# Swapping side chains on a minibinder against a MIF4G domain-containing protein

The target was a MIF4G domain-containing protein from Siluroidei.

Target sequence: MEMERLGDAVWRSCRTLEWTVDSPGGRSDVSVMMEQTEDWKIPALNTETQQMLKTALTDPSTVDLVKLCDLIVDQALKDSSLCRDAGHVCCTLVQVEAKRSSTSVFRRNVLTRLQQEFSRREETRQRSLHEWVCVVSLLCNVFDSLKVNNSPMAALVDPVYDCLFRLAQHDALVNEVEVDCLALQLHRVGEQLEKLNSRRMDELFFLLRDGFLLQDDLSSMSRLLLLELLECRAASWNLSRNAHRYYYSEVVE

Starting binder sequence: MDFDESLSPEQRRELLEIARRIIEFLNKNGEDFSLEELKSEDDSSFARMYRYLSRRFVRTLFR

The two are predicted to dock like this:
């Protein structure tokens, strides 16, 4: 029931979109992004897929955008280190398609794929923690990159929070892989999420504080990452780099 | 920790809550720190004392 509601929120944004790629500065910005995207590589994509991407950036109407989207998403779900580039590429392709073809095939498919992965996230977590953190990472990177009128898609706010809450449960905090993902995503999107829904951020950080202070079965590294997160938010999201270097100098020497 | 700028009252409150639990942990491990002394410090002294406490916490945690 809750999963159906969250999937509906993502789908509502996908079905009818009031935002446009044609913001006042959009033409100049799209040209710069297209040039930068031509230099972008997702290293794990084969030559055929990279050619499809290059062609889609010039003339999206000649490319099977559903196939291209699936190839990009499938690769990002295998390796979380690719999710930042995948998010940027997805954002650029959405903008290029809207501007050059006045269609939304790519946008619809990437959001459909994210909805599907979000809806089955607990099954994925049980099968593969690695794939699960890739799902979270991709969702957060699309949230961070794919803007509507310079704001994150409202439909993605609750799904992102729900993933972060799942990573903050007691049975997830025992896994360093999940705590590492949680820390990385909060450093990336935490400030923006707090602006969009400060009450949910308060609730999330209640769980993190309780885990940091009370949960005995955390690894030392996980407990340190939680301390770093607590301090980062307390400093209005401005201390993550200094805190990281400081704590690691104590551990490493 | 780089708290060179003035702390807002909310930021200081959150750091104090973190410090309360750090001090509880350190005192269970043989230390004798006072939260009340930390509460009374100006912002620069507070930042230095907090950094000292967090450093000792990390050392104790990884011992």
């Amino acid at each position: 029931m809750e999963m159906e509601r969250l999937g509906d929120a993502v789908w509502r944004s996908c079905r009818t979109l009031e935002w446009t790629v044609d913001s006042p500065g959009g033409r100049s910005d799209v040209s710069v992004m297209m040039e930068q995207t031509e230099d972008w590589k997702i290293p794990a994509l084969n030559t055929e897929t990279q050619q499809m991407l290059k062609t889609a950036l010039t003339d999206p109407s000649t490319v099977d955008l559903v196939k291209l989207c699936d190839l990009i998403v499938d690769q990002a779900l295998k390796d979380s280190s690719l999710c930042r580039d995948a998010g940027h590429v997805c954002c650029t392709l959405v903008q290029v398609e809207a501007k050059r073809s006045s269609t939304s095939v790519f946008r619809r498919n990437v959001l459909t794929r994210l909805q599907q992965e979000f809806s089955r996230r607990e099954e994925t977590r049980q099968r593969s923690l690695h794939e699960w953190v890739c799902v979270v990472s991709l969702l957060c990177n699309v949230f961070d990159s794919l803007k509507v009128n310079n704001s994150p898609m409202a439909a993605l706010v609750d799904p992102v929070y729900d993933c972060l809450f799942r990573l903050a449960q007691h049975d997830a905090l025992v896994n360093e892989v999940e705590v590492d993902c949680l820390a990385l995503q909060l450093h990336r999107v935490g400030e923006q999420l707090e602006k969009l829904n400060s009450r949910r951020m308060d609730e999330l950080f209640f769980l993190l504080r309780d885990g940091f202070l009370l949960q005995d079965d955390l690894s030392s590294m996980s407990r340190l990452l939680l301390l770093e997160l607590l301090e980062c938010r307390a400093a209005s999201w401005n201390l993550s780099r200094n805190a990281h270097r400081y704590y690691y100098s104590e551990v490493v020497e | 920790m780089d708290f060179d700028e003035s702390l807002s009252p909310e930021q200081r409150r959150e750091l104090l809550e973190i410090a309360r639990r750090i001090i509880e942990f350190l005192n269970k491990n043989g230390e004798d720190f006072s939260l009340e002394e930390l509460k009374s410090e100006d912002d620069s002294s507070f930042a230095r004392m907090y950094r000292y406490l967090s450093r000792r916490f990390v050392r104790t945690l990884f011992r």

All structures here were computer models, and every effect on binding was predicted from them rather than measured.

Round 1. The binder carrying R21I and F62I showed poorer predicted binding than the starting design, which remained the template. R21, in the binder's first helix, had rested against target L213, while F62, in its third helix, had nestled among target S220, M221, L224 and V251. The variant could not be placed reliably on the target. Losing the broad aromatic ring may have hurt, but the two swaps could not be judged separately.

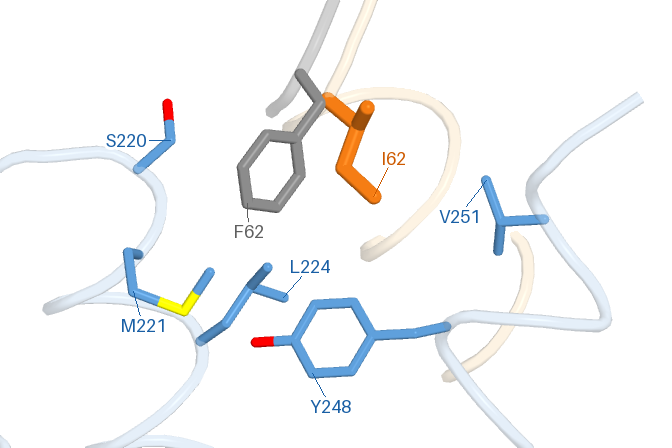
F62I beside target S220, M221, L224 and V251, with the old side chain in gray, the new one in orange and target residues in blue. The close-ups each come from a single predicted structure, whose polar contacts are dashed; the text follows the consensus of the predictions, so the two can differ.

Round 2. Consider R51S, which greatly improved predicted binding and gave the new template. In the third helix, R51 had made a backbone hydrogen bond to target Y246, a residue that serine only grazed. The gains came elsewhere: binder M1 made a backbone hydrogen bond to target E231, and binder R21 added a hydrogen bond to the backbone of target F212 and a salt bridge to target D216. Removing a long side chain may have let the binder settle more comfortably.

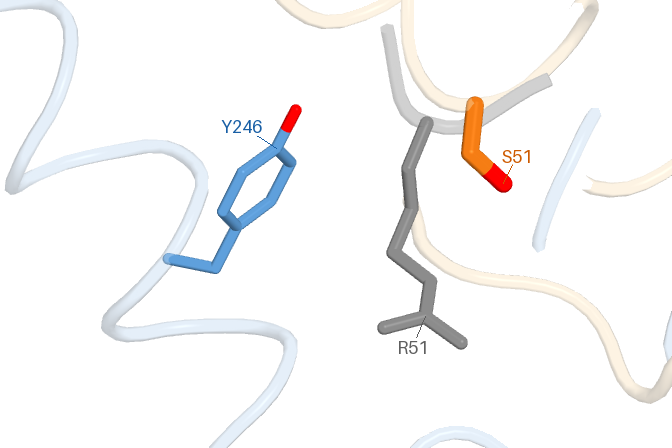
R51S next to target Y246.

Round 3. The predicted effect of F62V on binding was unfavorable, and the swap was dropped. Of phenylalanine's four target partners, valine kept only V251. Nearby, binder R59 stopped packing against target E250, and binder L61 lost its backbone hydrogen bond to target S220. Valine is hydrophobic, but was probably too small to hold this end of the helix in place.

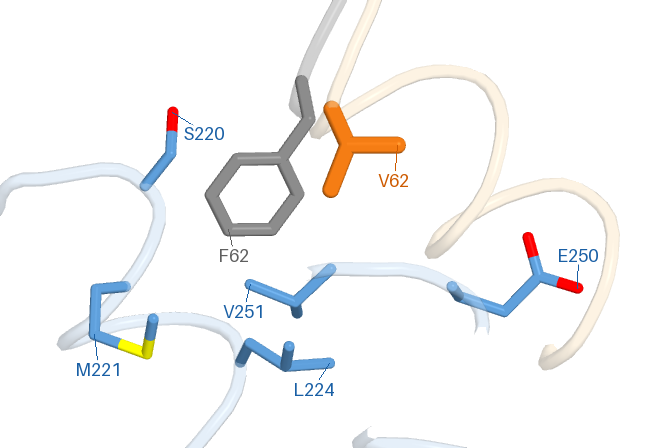
F62V among target S220, M221, L224, E250 and V251.

Round 4. E14M came out as roughly neutral for predicted affinity, so the template stayed. In the first helix, glutamate had only brushed target A234, whereas methionine lay against it. That small nonpolar contact apparently added little.

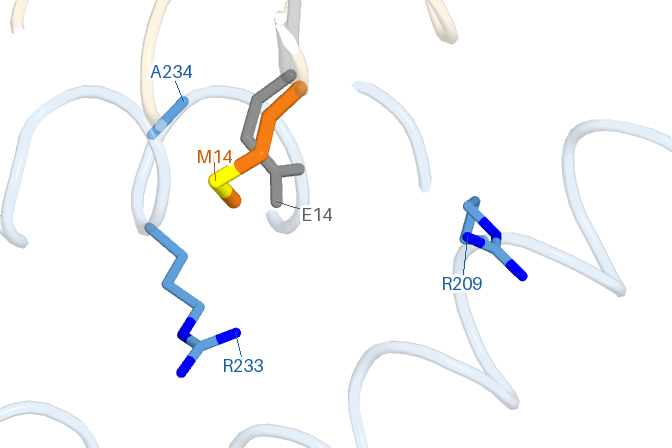
E14M near target R209, R233 and A234.

Round 5. The variant with R20Y and F62Y showed far poorer predicted binding and was discarded. R20, in the first helix, had no stable partner on the target, while F62 filled the patch around target M221 and L224. The models gave no trustworthy arrangement for the variant. Tyrosine's hydroxyl may have suited that largely nonpolar patch badly, although R20Y could also have contributed.

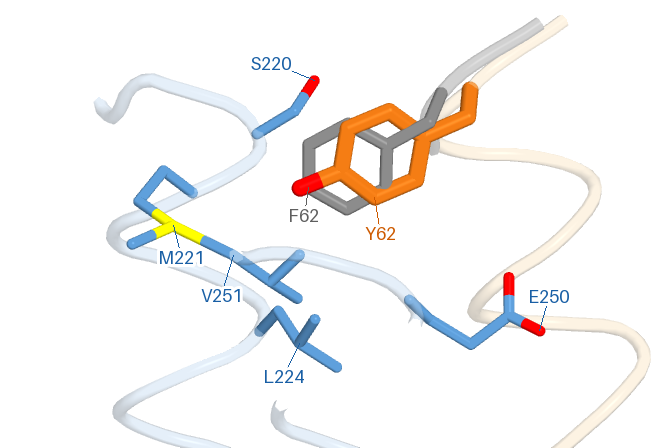
F62Y with target S220, M221, L224, E250 and V251.

Round 6. Next came L61K, which sharply worsened predicted binding and was not kept. Near the end of the third helix, leucine had leaned on target S220, R223 and L224 and made a backbone hydrogen bond to S220. How the variant would sit was uncertain, but trading a hydrophobic side chain for a positive charge near target R223 was a plausible cause.

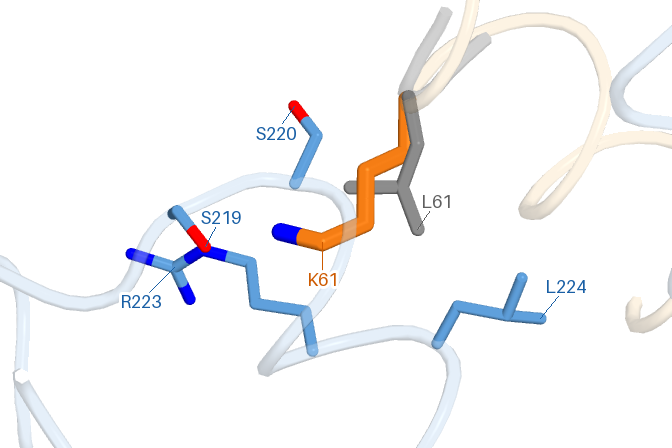
L61K laid onto the earlier design's pose, beside target S219, S220, R223 and L224.

Round 7. The joint effect of E17I and F57Y on predicted binding was favorable, and both entered the template. In the first helix, E17 had skimmed target L213, while I17 packed against target R209, whose long stem can accommodate a nonpolar neighbor. In the third helix, Y57 kept phenylalanine's contacts with target F212 and L227. Binder Q11 and L15 gained contact with target A234, and Q11 hydrogen-bonded to target S236, although the hydrogen bonds from binder R21 to target F212 and from binder R55 to target Y246 disappeared. Neither swap could be credited alone.

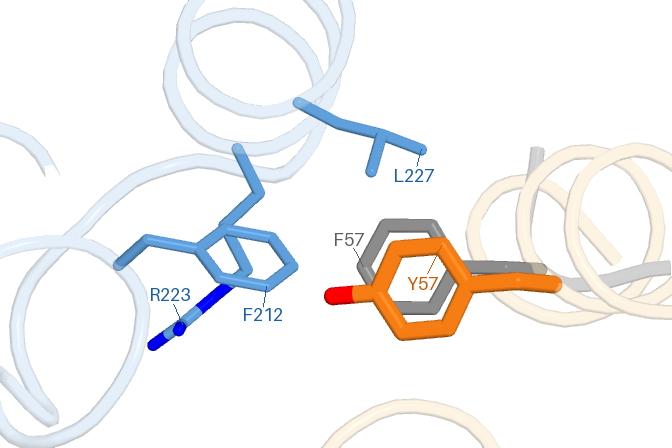
F57Y beside target F212, R223 and L227.

Round 8. D4S with E14M was computed to reduce affinity greatly, and the pair was dropped. Binder position 4, in the opening loop, had no lasting target contact either way. E14, however, now formed a salt bridge with target R209, which methionine hardly reached. Binder I17 also lost its contact with R209, and binder L61 its backbone hydrogen bond to target S220. The salt bridge, absent in round 4, may explain the different outcome, though a role for D4S could not be excluded.

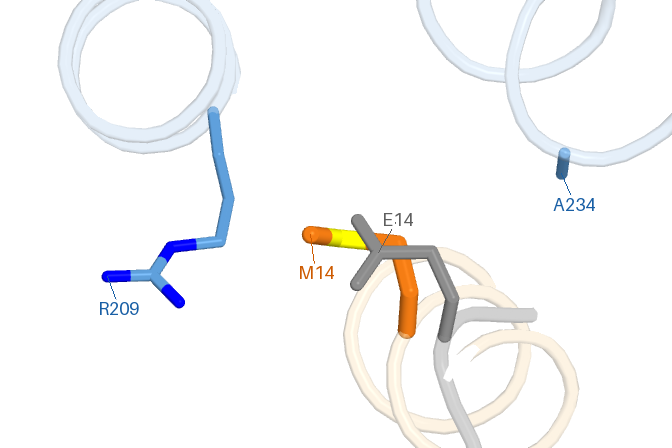
E14M with target R209 and A234.

Round 9. The E14N variant showed weaker predicted binding, leaving the template unchanged. Asparagine, shorter and uncharged, gave up the salt bridge to target R209 and found no steady replacement. This single swap supported the idea that glutamate's charge and reach had become useful here.

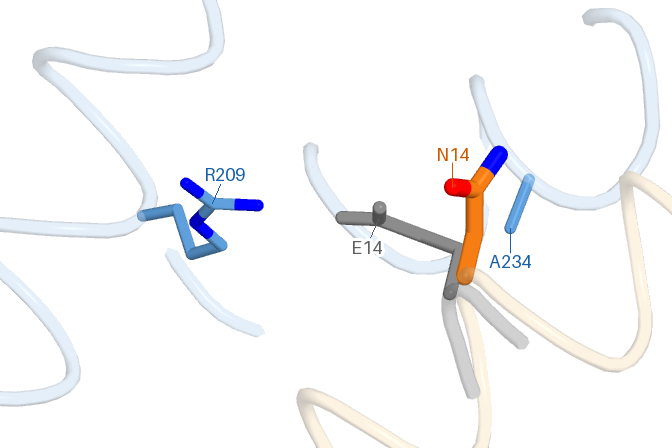
E14N near target R209 and A234.

Round 10. Take S54R, which left predicted binding about the same and was not adopted. In the third helix, serine had hydrogen-bonded to target E231. Arginine formed a salt bridge with that residue and packed against it and target L227 and Y247. Meanwhile, binder Q11 lost its hydrogen bond to target S236, and binder L15 and V58 lost contact with target A234 and L224, respectively. The gains and losses may have cancelled.

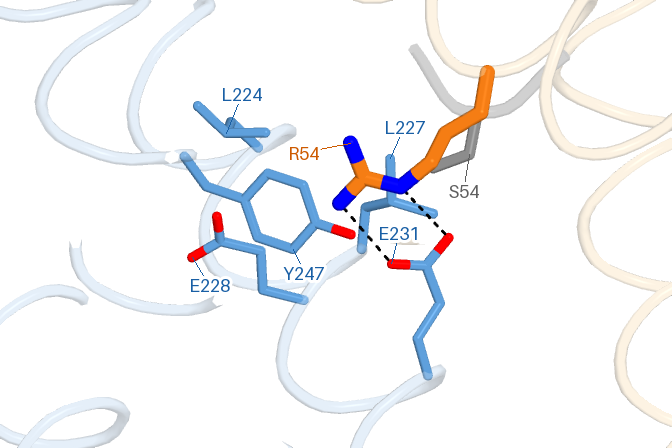
S54R among target L224, L227, E228, E231 and Y247.

Round 11. The predicted effect of L61I on binding was negligible, so leucine stayed. Isoleucine preserved the backbone hydrogen bond to target S220 and the packing against S220 and R223, and also reached target L224. Binder R21 gained a hydrogen bond to the backbone of target L213. Unlike lysine, a similar hydrophobic side chain seemed acceptable, though the extra contacts brought no clear benefit.

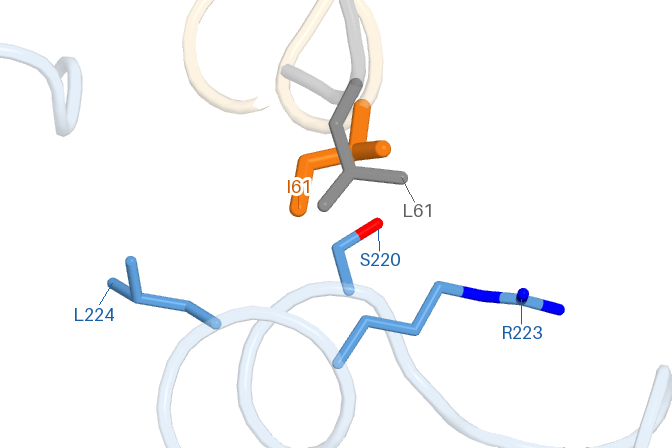
L61I beside target S220, R223 and L224.

Round 12. I22L was essentially neutral for modelled affinity and was not carried forward. In the first helix, isoleucine had scarcely met target L227, while leucine settled against both L227 and target F212. Binder Q11 lost its packing against target A234, which perhaps offset the closer fit.

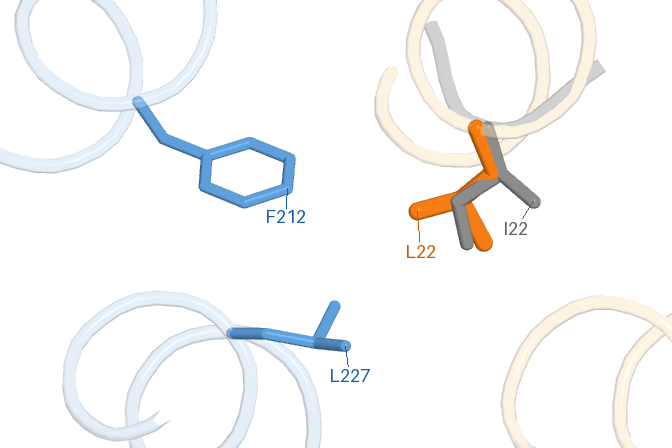
I22L next to target F212 and L227.

Round 13. The variant combining M1F and S54R showed little change in predicted binding, and the template held. At the binder's N-terminus, methionine had touched target E231, L239 and Y247, but phenylalanine kept only E231. R54 again replaced serine's hydrogen bond with a salt bridge to E231, and packed against target L227, E231 and Y246. Binder Q11 and L15 lost their packing against target A234, and Q11 its hydrogen bond to target S236. As in round 10, contacts seemed to have been traded without net gain.

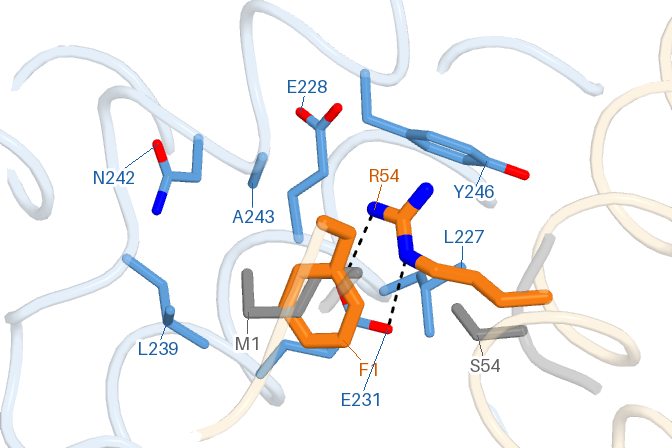
M1F and S54R with target residues including L227, E231, L239 and Y246.

Round 14. Consider I17T, which made predicted binding much worse and was rejected. Isoleucine had rested on target R209, whereas the smaller, more polar threonine only grazed R209 and target L213. New contacts from binder F3 to target L239 and from binder R55 to target E250 did not compensate, suggesting that nonpolar bulk mattered at position 17.

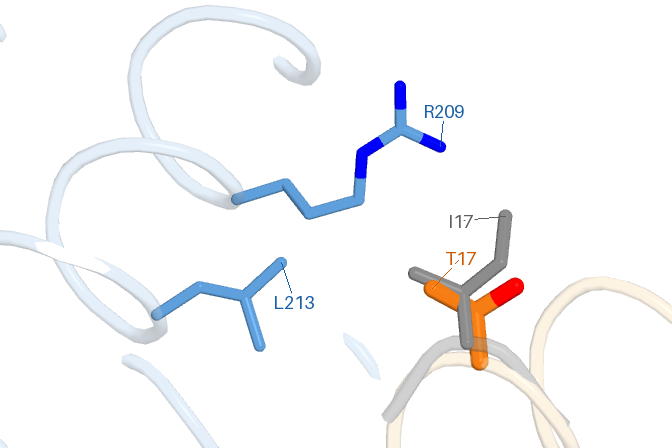
I17T near target R209 and L213.

Round 15. The effect of I18K on predicted binding was strongly unfavorable, so isoleucine stayed. In the first helix, I18 had sat against target L230, and the lysine variant had no dependable placement. Burying a charge against that leucine would probably have been costly.

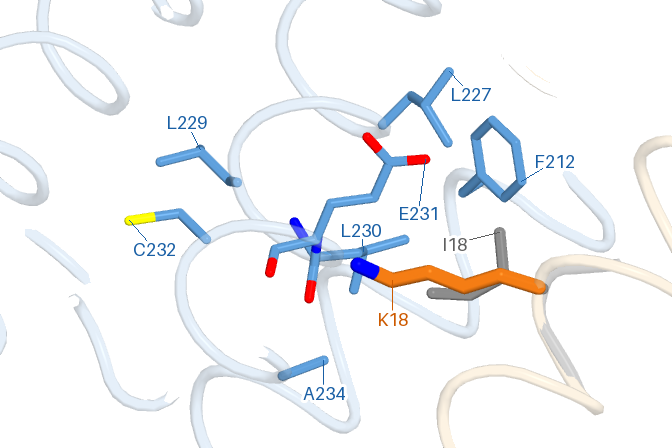
I18K laid onto the earlier design's pose, with target residues including F212, L227, L230 and A234.

The best design overall was the template from round 7, carrying E17I, R51S and F57Y. Its predicted binding was far better than the starting design's, and its interface was modelled with confidence.

Final binder sequence: MDFDESLSPEQRRELLIIARRIIEFLNKNGEDFSLEELKSEDDSSFARMYSYLSRRYVRTLFR

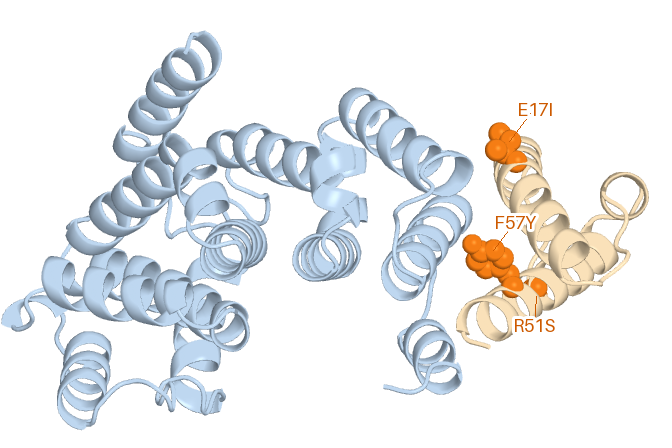
The whole final complex, with the target in pale blue, the binder in pale orange and the side chains that differ from the start as orange spheres.

Against this target, the predictions favored two binder helices presenting hydrophobic side chains, supported by a few polar contacts. On the first helix, that meant isoleucine at position 18 against target L230, plus isoleucine at 17 and glutamate at 14, which met target R209 through packing and charge. On the third, it meant a small serine at 51, leucine or isoleucine at 61 beside target S220 and R223, and phenylalanine at 62 against target M221, L224 and V251. The best model also had an aromatic ring at binder position 57 against target F212 and L227, hydrogen bonds from binder Y50 and S54 to target E231, and a salt bridge from binder R59 to target E250.

The predictions argued against lysine at binder positions 18 and 61, threonine at 17, and removing E14 once its salt bridge had formed. Every variant that replaced F62 also fared worse, though only valine was tested alone. Extra contacts at positions 22, 54 and 61 were tolerated but did not improve predicted binding.